Tuning a nanobody against a plasmid maintenance killer protein

The starting design is a 117-residue nanobody, modelled against a plasmid maintenance system killer protein from the Terrabacteria group. All effects described here are computed from the interfaces of predicted structures, and none is measured.

Target: MRFKDRDIEAFWLDSSRFIPRRVPPELRRSLFRKLQMLDAAEASGSLNDLRVPPSNRLERLSGDRAGCYSIRVNRQWRLCFLWTKHGIEGVELVDYH

Starting nanobody: EVQLVESGGGLVQTGGSLRLSCTASGSMSIFHVMGWYRQVPGTQYELVAGITLGGRASYEDSVKGRFTISRDNAKNTLYLQMNSLKPEDTGMYYCAGRRADLTSASWGQGTQVTVSS

Numbering runs sequentially along each chain, without an antibody scheme. The nanobody's CDR2 faces target R6, E9, E42 and H86, while CDR1 reaches target L13 and D39. CDR3 follows the target from W12 to S16, and framework residues Y37, Y45 and W107 gather around target F18. Each design mutates the best nanobody so far, the incumbent, and is compared with it.

Following R98->F, the nanobody is predicted to bind far less tightly. This CDR3 arginine hydrogen-bonds to the backbone of target W12 and L13 and lies against L13 and F32. Phenylalanine cannot donate those bonds, which may be why the variant has no reliable placement.

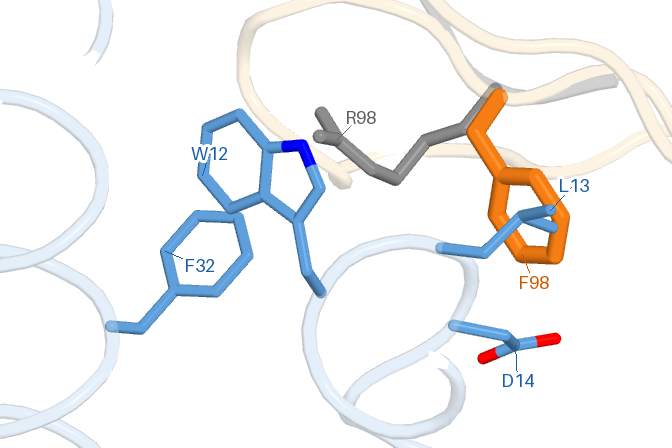
R98->F overlaid on the earlier pose near target W12, L13 and F32, with the old side chain gray, the new one orange and target residues blue. Dashes in these pictures mark polar contacts in a single prediction; only those that persist from model to model count as bonds in the text.

When G50->A/R56->M is applied in CDR2, binding should stay about the same. R56 has a salt bridge to target E42 and a hydrogen bond to the H86 backbone, which methionine trades for contact with target M1 and R2. Position 50 only grazes target E9 either way. The starting design remains the incumbent.

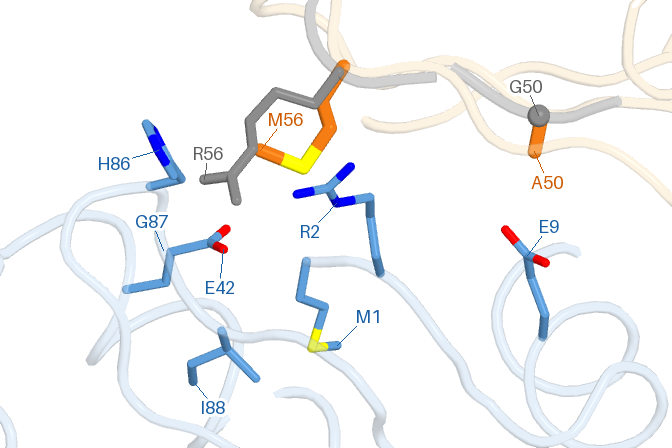
G50->A/R56->M with target M1, R2, E9, E42 and H86.

Given R56->M alone, the model expects greatly diminished binding and cannot settle on a pose. Losing the charge that pairs with target E42 is a plausible cause. A50 apparently offset that loss in the previous design, though its contacts do not show how.

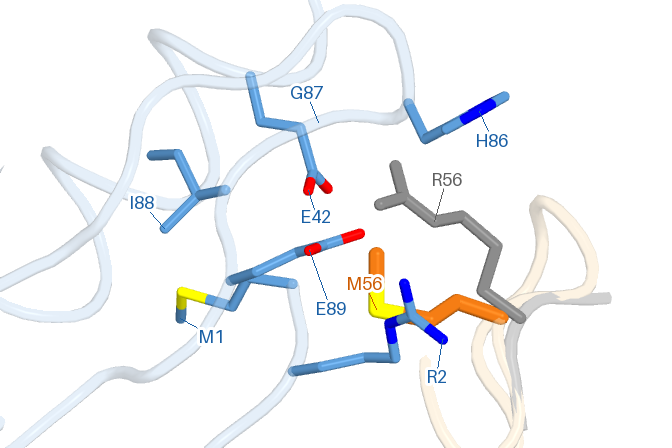
R56->M overlaid on the earlier pose near target R2, E42 and H86.

Predicted affinity for S58->D/L102->Y is improved. Serine's hydrogen bond to target E9 gives way to an aspartate salt bridge with R2 and a hydrogen bond to the F3 backbone, although E9's like charge is close. The nanobody's R56 loses its bridge to target E42, while position 102 in CDR3 stays marginal beside target F32. The new contacts point to D58, but the mutations are not separated. Both enter the incumbent.

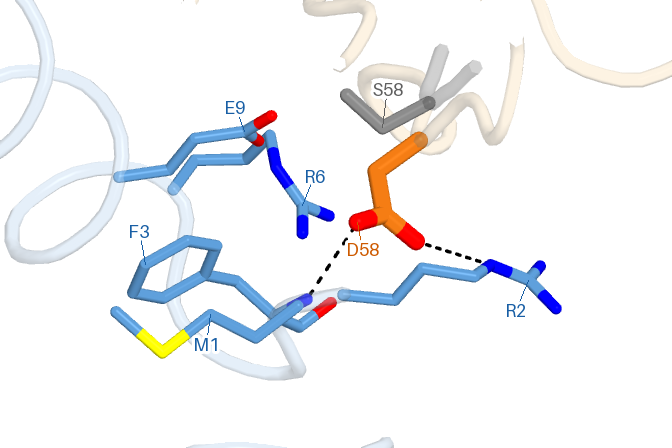
S58->D with target R2, F3, R6 and E9.

The V33->L/D58->S/Y102->Q/S104->P variant shows sharply reduced predicted binding, with no dependable pose. It removes the charge facing target R2 and the hydroxyl bonded to target S16, and reshapes the CDR1 side chain against target L13. Any of these could contribute.

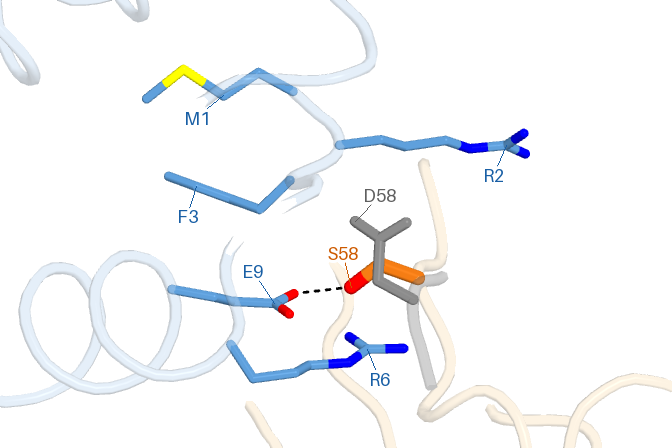
D58->S with target R2, F3, R6 and E9.

Following V33->M, the nanobody is expected to bind much less tightly. Valine rests against target L13, whereas methionine meets W12 instead. A long, flexible side chain seems a poor fit here, even though the nanobody's R56 regains its bridge to target E42.

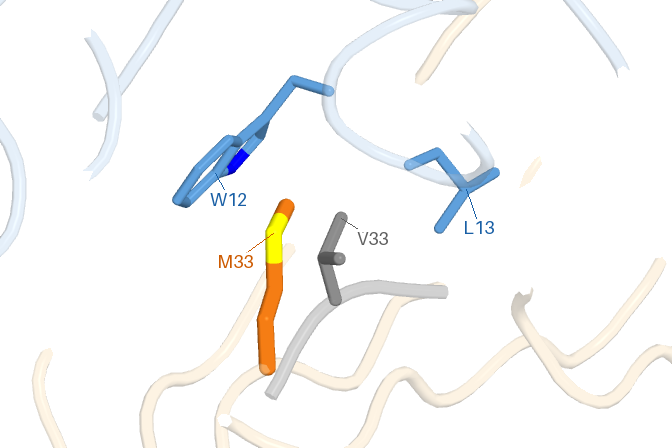
V33->M with target W12 and L13.

When G35->W/R98->Y is applied, binding should weaken greatly, and no trustworthy complex emerges. Tryptophan adds bulk where a CDR1 glycine skims target L13, and tyrosine probably cannot reproduce arginine's bonds to the target's W12 and L13 backbone.

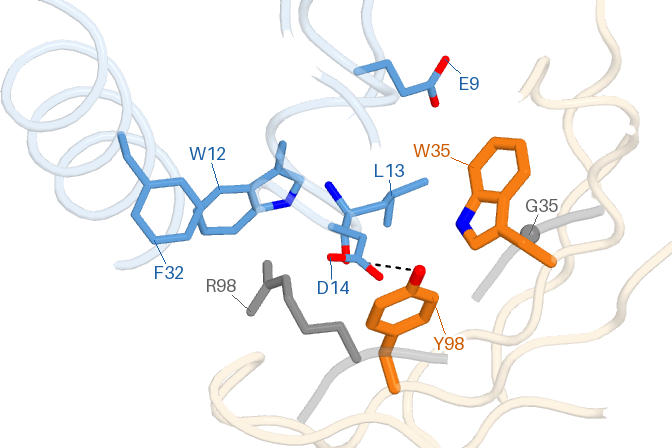
G35->W/R98->Y with target E9, W12, L13 and F32.

Given G50->A alone, the model expects improved binding. Glycine hardly reaches target E9, but alanine sits against it, and the nanobody's D58 now contacts E9 too. The added methyl group probably fills a small gap. A50 joins the incumbent.

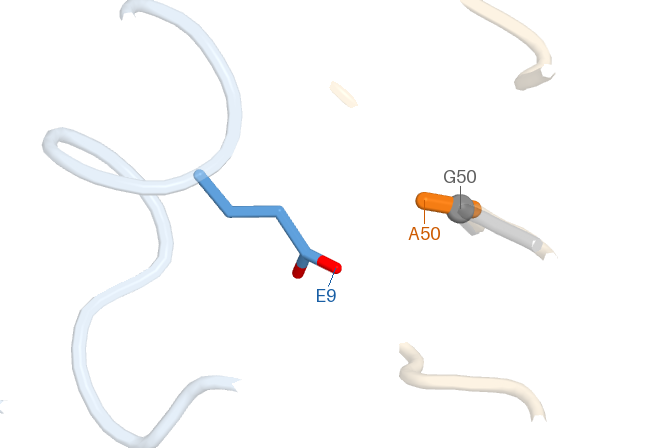
G50->A with target E9.

Predicted affinity for T52->I/A57->G/Y59->W/R98->L is badly compromised, and the placement is uncertain. Three mutations alter CDR2, which approaches target M1 and uses its backbone to bond with R2 and R6. Leucine at 98 again removes arginine's hydrogen bonds, a likely but unisolated cause.

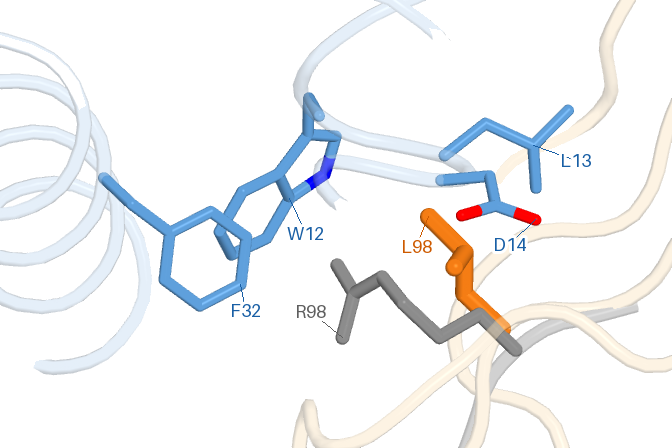
R98->L overlaid on the earlier pose near target W12, L13 and F32.

The T52->Y/D58->S variant shows reduced predicted binding. Threonine only brushes target M1, while tyrosine hydrogen-bonds to E9, and S58 bonds to target R6 and E9. These gains apparently fail to repay the lost salt bridges from the nanobody's D58 and R56 to target R2 and E89, respectively, or A50's lost contact with target E9.

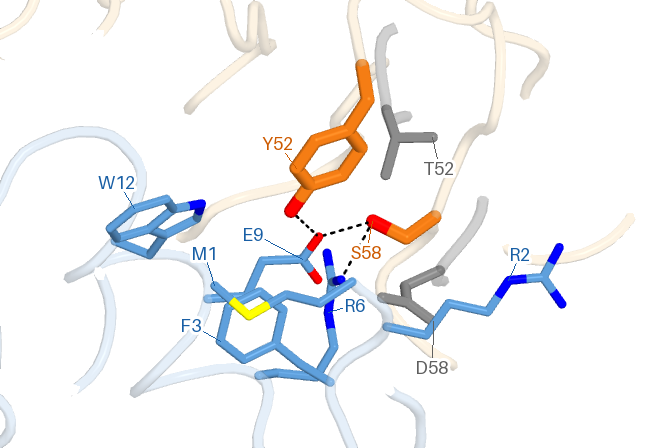
T52->Y/D58->S with target M1, R2, R6 and E9.

Following D58->S/T103->G, the nanobody is predicted to bind far less tightly. Serine is left with only a faint contact to target R2. In CDR3, glycine keeps some backbone bonding to target S15 but gives up threonine's contact with F32. New salt bridges to target E42 and R6 do not appear to compensate.

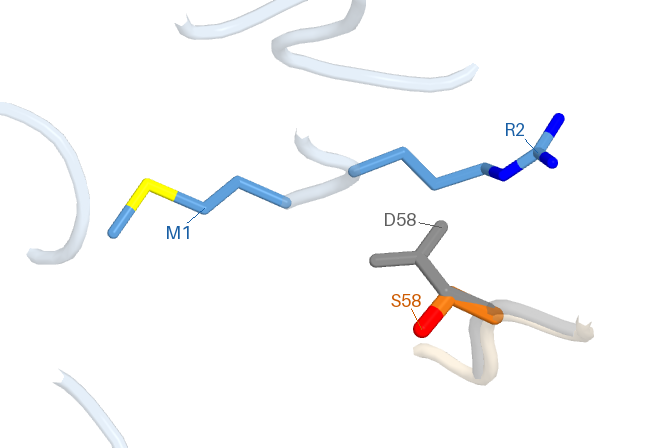
D58->S near target M1 and R2, with the old binder overlaid on the new pose.

When A50->G/D58->S is applied, binding should weaken markedly. Both positions revert to their starting residues, so the methyl against target E9 and the bridge to R2 disappear, and serine bonds to E9 again. Y102 remains, and evidently cannot preserve the gains by itself.

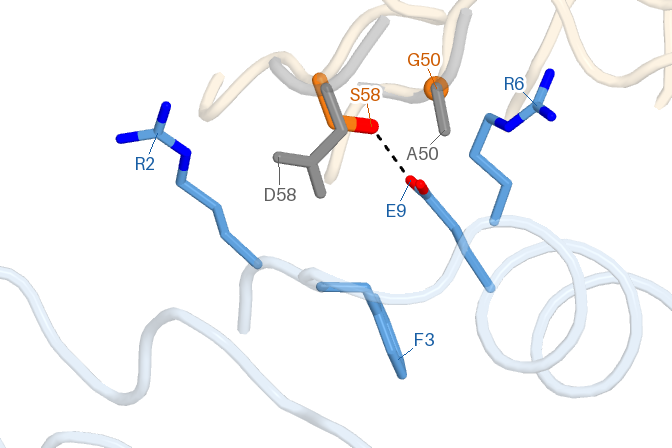
A50->G/D58->S with target R2, F3, R6 and E9.

Given D58->M, the model expects severely diminished binding and finds no convincing pose. This lone mutation removes the repulsion with target E9, but also the ability to pair with R2 and hydrogen-bond to F3. Those attractions seem to outweigh the repulsion.

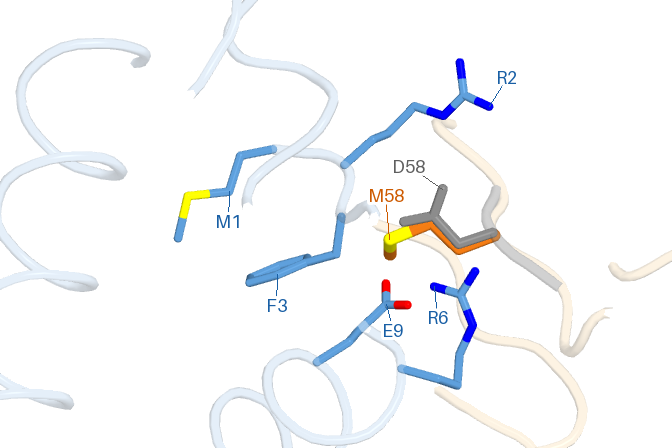
D58->M overlaid on the earlier pose near target R2, F3 and E9.

Predicted affinity for V33->I/A57->V/Y59->F/A100->K is improved. Isoleucine stays against target L13, and positions 57 and 59 keep their backbone bonds to target R2 and R6. In CDR3, A100 has no lasting contact, whereas lysine forms a salt bridge with target D39, and the neighbouring D101 gains a hydrogen bond to target Q36. The extra charge pair is an appealing explanation, but the credit cannot be divided. All four mutations carry forward.

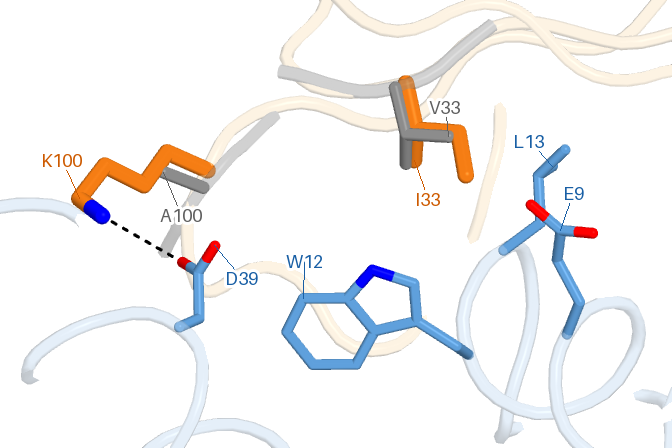
V33->I/A100->K with target W12, L13 and D39.

The D58->T/G97->D variant shows greatly reduced predicted binding and no reliable docking. In this incumbent, D58 bridges both target R2 and R6, which neutral threonine cannot do. G97 has no consistent target contact, so an aspartate there might act by disturbing CDR3 itself.

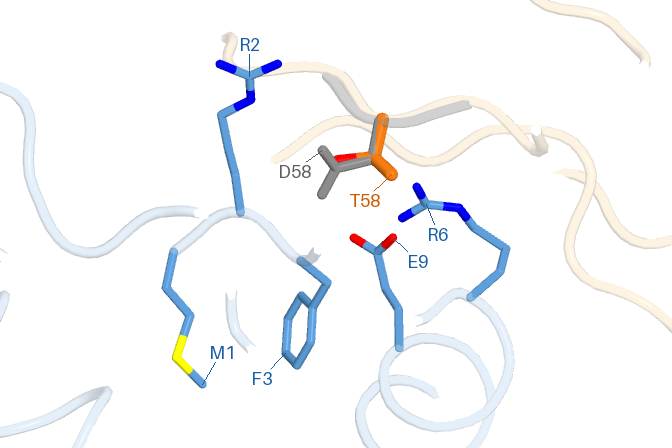
D58->T overlaid on the earlier pose near target R2, F3, R6 and E9.

Following R56->K/R98->K, the nanobody is expected to bind much less tightly, although both charges survive. K56 keeps target E42 and the H86 backbone but loses the E89 salt bridge and the I88 backbone bond. K98 still touches target W12 and L13 without hydrogen-bonding to them. Arginine's broad guanidinium group can engage several acceptors at once, and lysine's amine seems an inadequate substitute.

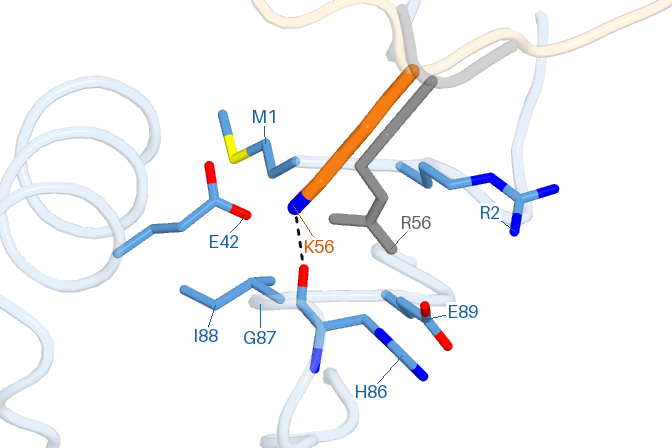
R56->K with target E42, H86, I88 and E89.

When I33->L/K100->Y is applied, binding should weaken substantially. Leucine still meets target L13, but tyrosine forfeits the D39 salt bridge and finds no steady partner. Framework residues Y37 and L47 also lose some contact with target A10, suggesting a shift in how the nanobody sits.

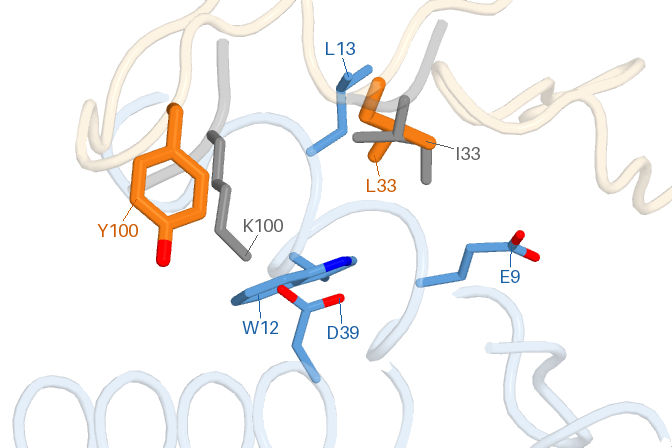
I33->L/K100->Y with target W12, L13 and D39.

Given T52->I/R56->K, the model expects strongly diminished binding. Isoleucine makes fuller contact with target M1 than threonine does, but lysine again drops the bonds to target E89 and I88, and the nanobody's A50 loses touch with target E9. The recurring loss points to position 56, without isolating it.

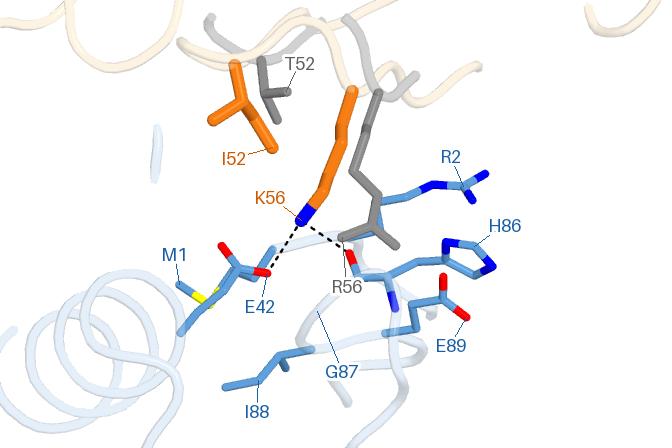
T52->I/R56->K with target M1, E42, H86, I88 and E89.

The best design overall therefore carries V33->I/G50->A/A57->V/S58->D/Y59->F/A100->K/L102->Y. Its interface is confidently modelled, and it is predicted to bind far better than the start.

Final nanobody: EVQLVESGGGLVQTGGSLRLSCTASGSMSIFHIMGWYRQVPGTQYELVAAITLGGRVDFEDSVKGRFTISRDNAKNTLYLQMNSLKPEDTGMYYCAGRRKDYTSASWGQGTQVTVSS

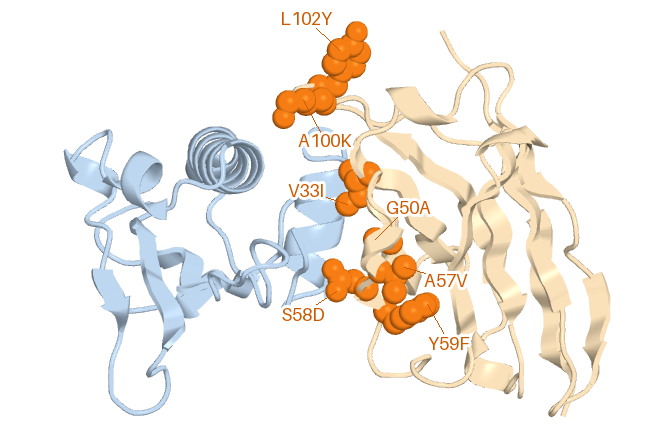
The final complex, with the target pale blue, the nanobody pale orange and side chains that differ from the start as orange spheres.

Against this target, the predictions favor well-placed charges around a snug hydrophobic contact. They favor arginine at nanobody position 98 for the target's W12 and L13 backbone, and arginine at 56 for target E42, E89 and the nearby loop backbone. Aspartate at 58 suits target R2 and R6, and alanine at 50 fits against target E9. Position 33 appears to want valine or isoleucine, both branched near the backbone, against target L13. Lysine at 100 complements target D39, though it is only tested alongside other mutations. The nanobody's H32, Y37, Y45, A105 and W107 also contribute contacts but are never varied. On this evidence, avoid replacing either arginine, even with lysine, neutralizing position 58, or putting methionine and perhaps leucine at 33.